Designing a minibinder against alpha-ribazole phosphatase

The target was alpha-ribazole phosphatase from Clostridia, possibly a single domain of it. Its site combined helices and loops, with several aromatic and acidic side chains. The binder was a miniprotein of 66 residues.

Target sequence: MNNVILVRHGETAGNAAQRYIGTTNEPLSQEGAAALRTRVYPRADRLFVSPLLRCVQTAAILYPAQPYEVVPDLRECDFGHFEGKNYIELADDERYAAWLASDGHMPFPNGESREGFALRATDAFAASLAKCGEGESAAFVVHGGTIMAILERFARPARAFYDWHVPNGNGFVVRVLHGGTLEVEGTLW

Starting binder: MDKEKFEKAFEYLLELKKDFKNLDLVRRTFKILWVDLGVDVIKSSEEEVEVLNKVLDIVEKVAEKQ

Folding the sequences together gives this model.
Amino acid sequence: MNNVILVRHGETAGNAAQRYIGTTNEPLSQEGAAALRTRVYPRADRLFVSPLLRCVQTAAILYPAQPYEVVPDLRECDFGHFEGKNYIELADDERYAAWLASDGHMPFPNGESREGFALRATDAFAASLAKCGEGESAAFVVHGGTIMAILERFARPARAFYDWHVPNGNGFVVRVLHGGTLEVEGTLW
Amino acid sequence: MDKEKFEKAFEYLLELKKDFKNLDLVRRTFKILWVDLGVDVIKSSEEEVEVLNKVLDIVEKVAEKQ
Repeated sequence: MNNVILVRHGETAGNAAQRYIGTTNEPLSQEGAAALRTRVYPRADRLFVSPLLRCVQTAAILYPAQPYEVVPDLRECDFGHFEGKNYIELADDERYAAWLASDGHMPFPNGESREGFALRATDAFAASLAKCGEGESAAFVVHGGTIMAILERFARPARAFYDWHVPNGNGFVVRVLHGGTLEVEGTLW
Repeated sequence: MDKEKFEKAFEYLLELKKDFKNLDLVRRTFKILWVDLGVDVIKSSEEEVEVLNKVLDIVEKVAEKQ
């Protein structure tokens, strides 16, 4: 049985500006990095990190000098046409209104589908977890969408995708049960 | 997600426009905006109103497509 934490990277300037930040490879803001330093995070024997700079920087702050594995498929969803847009720009975007009217069931235009994103992210999580020895703890430093996908697929009792949302720098403490489901013990803070 | 904070924000949104016919659609749309864009409407009273008015513009366009 493994103890696992799922950590959403710290805040970036794009997050603070209320923009879709998926493939955009921007760094943590100074404020985002400072906020991470105000909290104590659980130790981890194994560390798995999204390749995006904001996750790499978060991992370096939370687990200084600790070796980690970069896992490309844990990267955030590709938001396609909506990438980098904030609520002001999206208010006038006809494709966004149509996407919302579908209750998010359409793929992001020129981006990923929710289903395709979830499959790659959750398969990467499971494969990473399989590398852990019995009793080893793990930390995953990833994105809001990645956490929501993982917990929607594996958490019991089941909750809807958006119910797993957490602020930047927060996340979940989970226990891996026999059979690969996750028991959520609570939020990091 | 912080369900209590979300419900308070949703109630405030409805105070700004009270005549939506399909509240379930409005709630689902607002939830997506809340999560995906981080439109936390309880940041300040001036910033909050500006954000909510743009959120209402988006919600009204979605309601028109129904």

At the start, the binder's second helix lay against target Y20, W99, L100, D103 and Y162, while its third helix ran along the target's stretch from Y87 to A101. All structures and binding changes here were computed by a model, not measured. Each trial altered the parent, meaning the best binder so far, and was compared with it.

1. K54Y replaced a third-helix lysine that rested against target Y87 and I88. The binder with K54Y was predicted to outbind the parent, and took its place. The tyrosine kept the same neighbors, perhaps covering them better with its broad ring, and binder D40 gained a hydrogen bond to target H165.

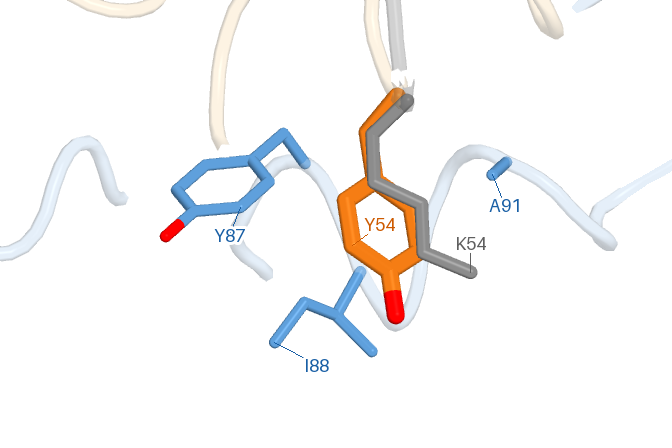
K54Y near target Y87, I88 and A91, with the old side chain gray, the new one orange and target residues blue. The close-ups each come from a single predicted structure, whose polar contacts are dashed; only those that persist from model to model count as bonds in the text.

2. D36T changed a second-helix aspartate that touched and hydrogen-bonded to target Y20 and Y162. Binding was expected to be far weaker than the parent's, and the substitution was dropped. Threonine held on to Y20 alone, and binder M1 lost its backbone hydrogen bond to target H165. Bridging both tyrosines probably mattered in this parent.

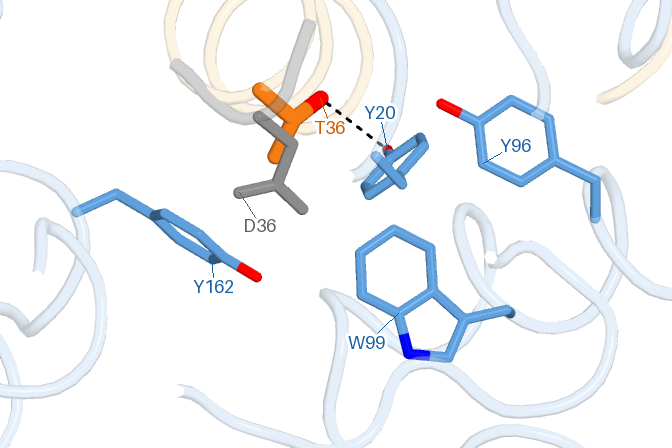
D36T among target Y20, Y96, W99 and Y162.

3. L33I, K61I and V62Y came together. Binder L33 had touched target Y96 and L100; K61 had bonded to the target's A91 backbone and paired with its D92; V62 had met target A97, L100 and A101. The set was classed as reducing predicted affinity and discarded. Position 33 kept only L100, position 62 only A101, and position 61 no steady partner. Any of these losses could have contributed.

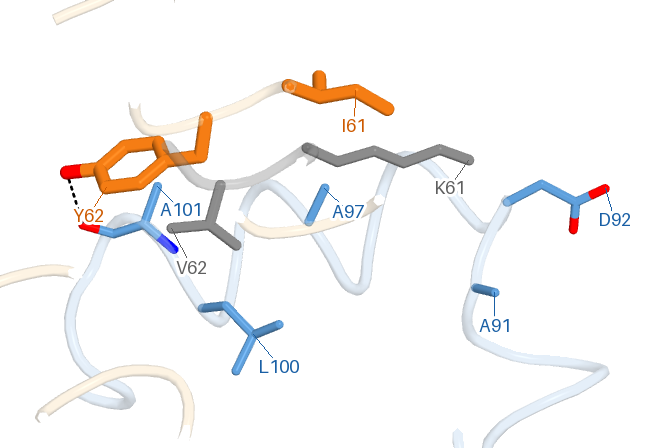
V62Y and K61I beside target A91, D92, A97, L100 and A101.

4. V59A shortened a third-helix residue with no lasting target contact. With it in the sequence, modelled affinity was lower, so the parent stayed. Alanine made no steady contact either, and binder R28 stopped packing against target D103. The contacts offered no direct explanation.

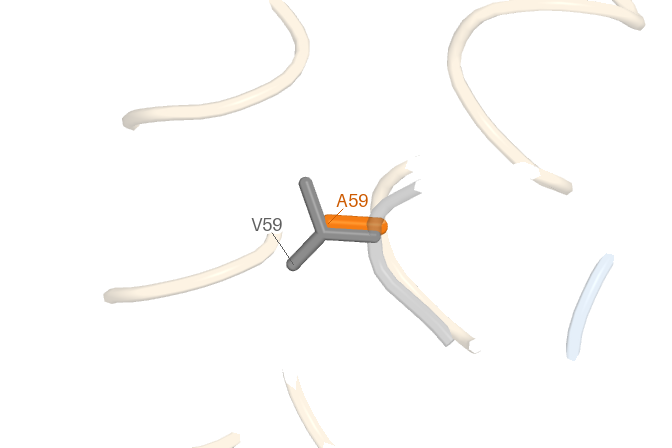
V59A, with no target residue near enough to be drawn.

5. I58F enlarged a third-helix residue lying against target L90, A91 and Y96. This binder roughly matched the parent in predicted binding and was not adopted. The ring also reached target Y87 and L100, but losses elsewhere, including the salt bridge from binder K61 to target D92, may have offset that gain.

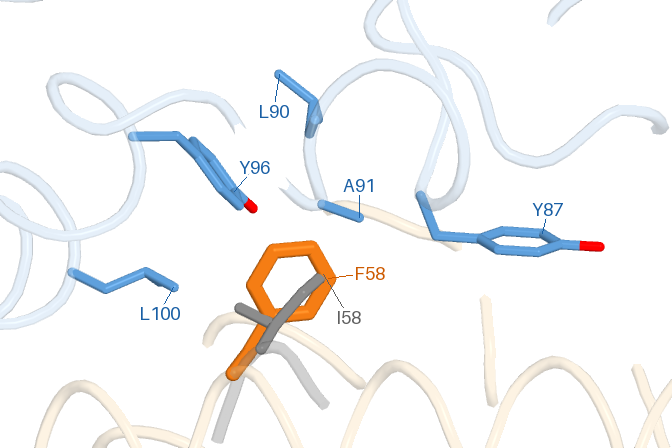
I58F with target Y87, L90, A91, Y96 and L100.

6. I32F altered a second-helix residue nestled among target W99, L100, D103 and Y162. Expected binding fell far below the parent's, and isoleucine was retained. The ring lost D103, while binder K31 and L33 lost target Y162 and Y96, respectively. Its bulk probably disturbed the seating of the helix.

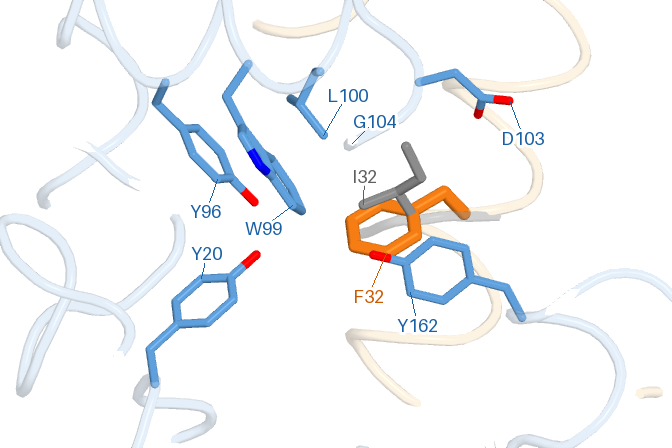
I32F amid target residues including W99, L100, D103 and Y162.

7. D36T was paired with V51T. The aspartate had bridged target Y20 and Y162, and the third-helix valine had touched target Y87. The pair was predicted to be affinity-reducing and was set aside. Binder T51 added a hydrogen bond to Y87, but binder T36 only grazed its tyrosines, which may have outweighed the new bond.

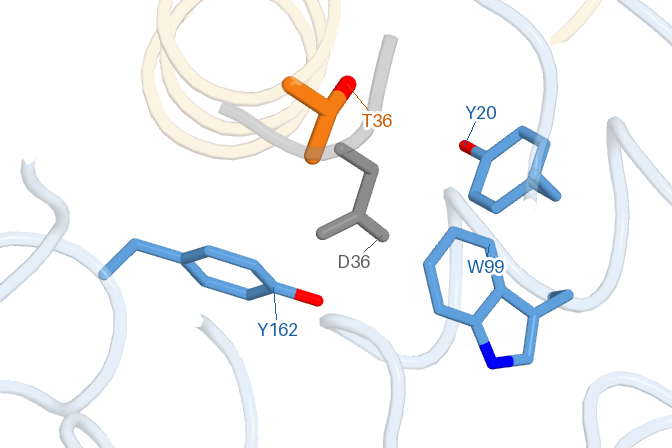
D36T beside target Y20, W99 and Y162.

8. R28Y replaced a second-helix arginine that formed a salt bridge with target D103. Once it was in place, computed affinity was lower, and the parent stood. Tyrosine lay against target D103 and Y162, but uncharged packing apparently did not make up for the ion pair. Binder K61 also lost its bridge to target D92.

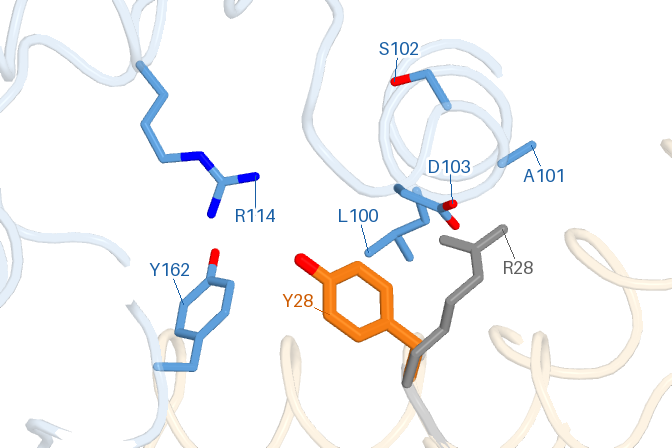
R28Y near target L100, A101, D103 and Y162.

9. M1F, S44L and Y54K were combined. Binder M1 had made backbone hydrogen bonds to target D163 and H165, loop residue S44 had no steady partner, and Y54 had touched target Y87 and I88. The variant was predicted to outbind the parent and replaced it. The pose shifted: binder F1 lay against D163 and kept the H165 bond, L44 brushed target Q18 and Y87, and K54 formed a salt bridge with target D92. Binder D36 lost its hydrogen bond to target Y20. The restored lysine thus had a new role, though no substitution could be credited alone.

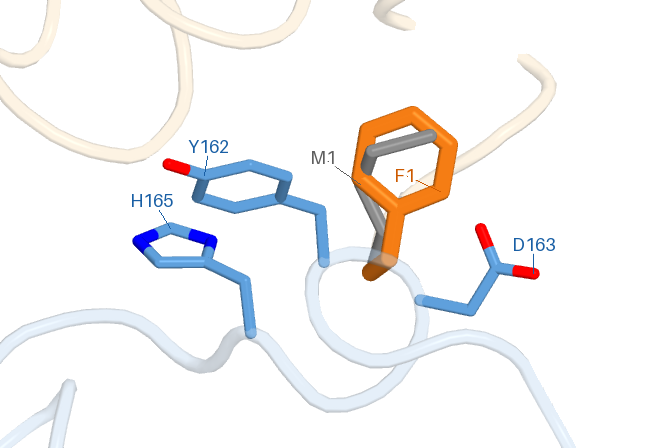
M1F next to target Y162, D163 and H165.

10. V51M and L52I changed third-helix neighbors that both touched target Y87, with V51 also meeting target I88. Binding was expected to be much weaker than the parent's, and neither was kept. Both new residues retained those partners, so the contacts did not explain the drop.

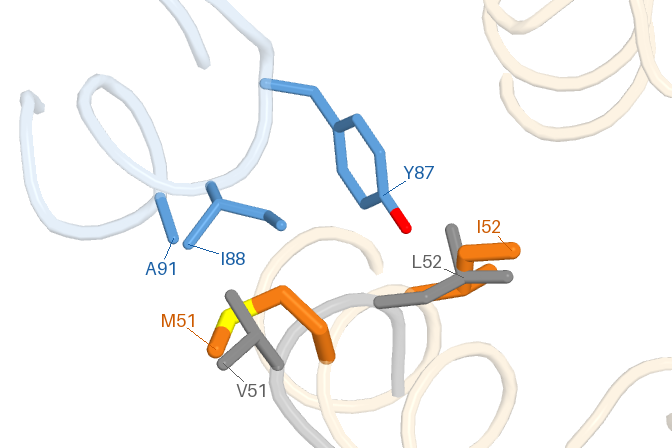
V51M and L52I with target Y87, I88 and A91.

11. V39E and K54N replaced a loop valine against target Y87 and the lysine paired with target D92. The prediction classed them as strongly affinity-reducing, and they were discarded. The variant could not be placed reliably on the target. Putting a charge at a hydrophobic contact and removing a salt bridge were both plausible causes.

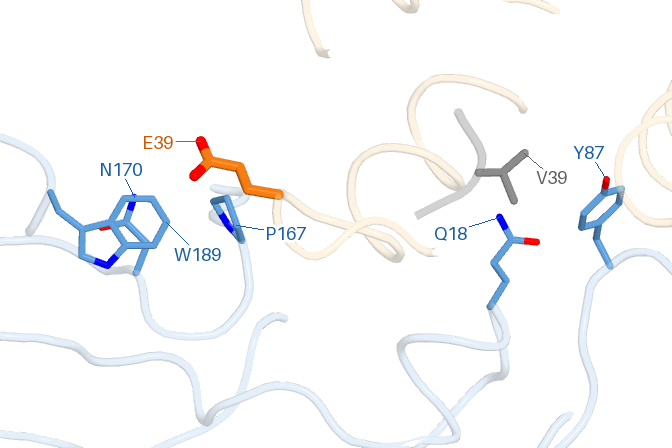
V39E, laid onto the parent's pose, near target residues including Q18 and Y87.

12. D36T was combined with I58L. In this parent, binder D36 touched target Y20 and Y162 but hydrogen-bonded only to Y162, and I58 merely skimmed target A91, D92 and A97. With both substitutions, predicted affinity was higher, and the variant became the parent. Threonine bonded to Y20, and leucine settled against target D92, E94 and A97. Better packing may have helped, and the aspartate may have been more dispensable once it no longer bonded to both tyrosines; the effects were not separated.

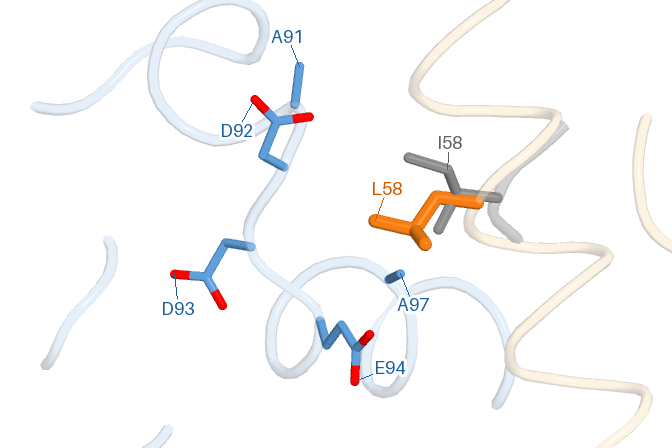
I58L beside target A91, D92, D93, E94 and A97.

13. L33I and L37A altered the second helix, where L33 touched target L100 and L37 spanned target Q18, R19, Y20 and Y87. This binder was predicted to underperform the parent and was dropped. Isoleucine added Y87, whereas alanine kept only Y87. The lost reach at position 37 was a likely cost, though L33I may have contributed.

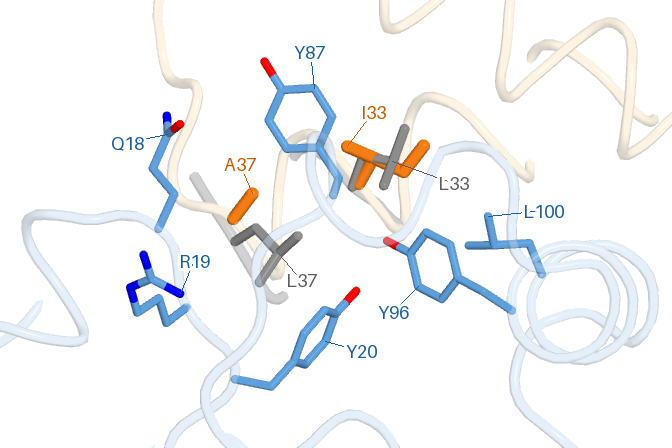
L37A and L33I with target Q18, R19, Y20, Y87, Y96 and L100.

14. L58M exchanged the leucine lying against target D92, E94 and A97. Expected binding was on par with the parent's, so leucine stayed. Methionine met the same residues, suggesting that a flexible side chain of similar size could do the same job.

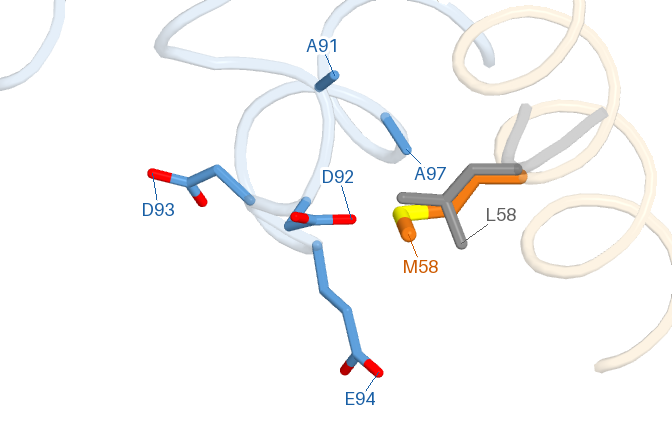
L58M near target D92, E94 and A97.

15. R28K replaced an arginine that by now only grazed target A101 and D103. It was predicted to be about affinity-neutral and was not carried forward. Lysine lightly touched D103; keeping the charge at a marginal contact probably changed little.

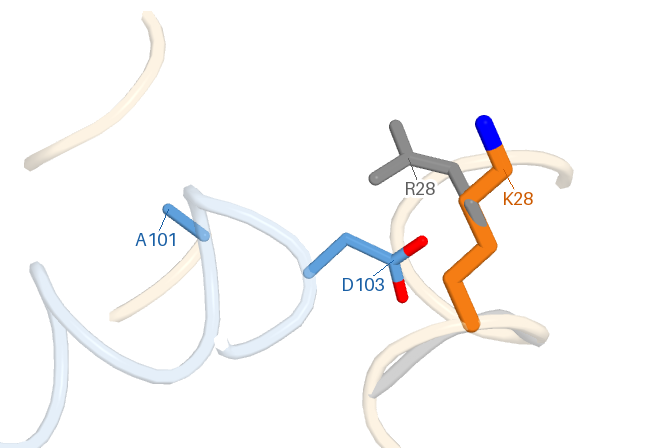
R28K beside target A101 and D103.

16. L33V, V39I and V62L reshaped hydrophobic residues that met target L100, Y87, and the A97 and A98 pair, respectively. With these in the sequence, modelled affinity was lower, and the parent remained. Each kept its partners, but binder G38 lost its backbone hydrogen bond to target Q18, and binder K54 its salt bridge to target D92. Small changes of shape may have displaced these polar contacts.

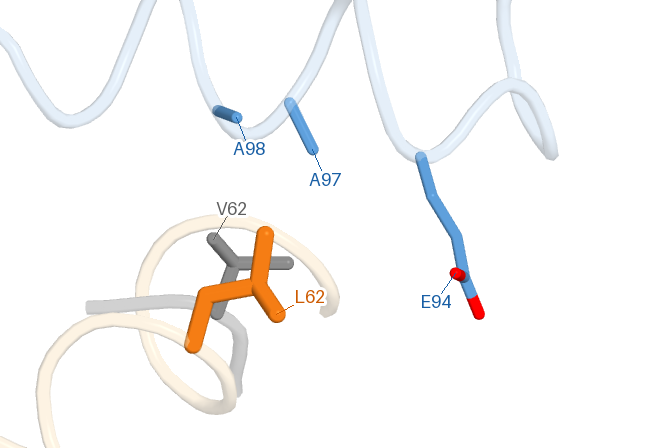
V62L with target E94, A97 and A98.

17. L33Y and L58Y replaced one leucine on target L100 and another on target D92, E94 and A97. The binder was predicted to underperform the parent by a wide margin and was not kept. Binder Y33 met target Y87 instead of L100, and binder Y58 retained only D92. One or both rings probably fitted poorly in this pose.

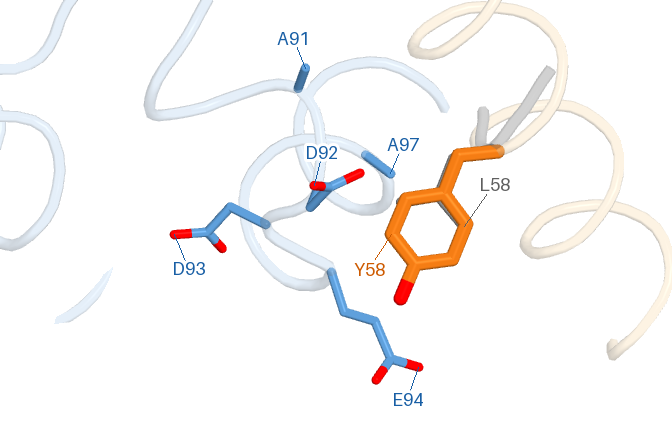
L58Y near target D92, E94 and A97.

The best design was that of trial 12, with predicted binding far stronger than the start's and a confidently modelled interface. It carried M1F, D36T, S44L and I58L, position 54 having returned to lysine.

Final binder: FDKEKFEKAFEYLLELKKDFKNLDLVRRTFKILWVTLGVDVIKLSEEEVEVLNKVLDLVEKVAEKQ

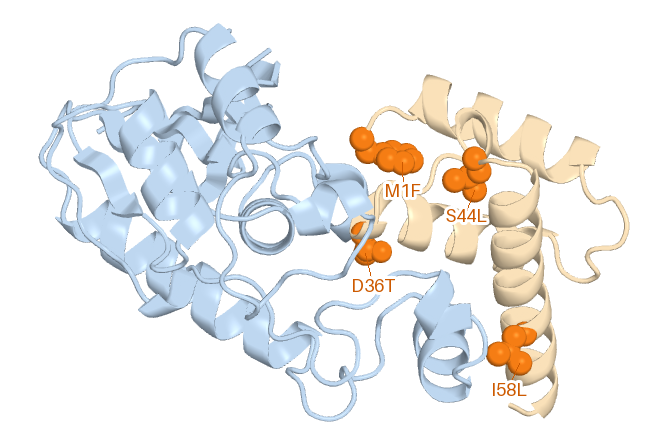
The final complex, with the target pale blue, the binder pale orange and side chains differing from the start as orange spheres.

Overall, the predictions favored medium-sized aliphatic side chains against this target's aromatic and hydrophobic surface. On the binder's second helix, I32 met target W99, L100 and Y162, L33 met target L100, V35 met target M148, Y162 and H165, and L37 covered target Q18 to Y20 and Y87. Binder V39 and V51 also rested on Y87, while leucine or methionine at binder position 58 served about equally against target D92, E94 and A97.

The favored design added salt bridges from binder K31 and K54 to target D163 and D92, respectively, and backbone hydrogen bonds to target Q18, D163 and H165. Binder position 36 suited a small hydrogen-bonding residue, with the choice of aspartate or threonine apparently depending on the surrounding sequence and pose. Position 28 accepted either arginine or lysine.

The predictions disfavored phenylalanine at binder position 32, tyrosine at 28 and alanine at 59. They also disfavored combinations that replaced L33, shortened L37, reshaped V51 and L52, or charged position 39 while removing K54, although the individual costs within those combinations remained unresolved.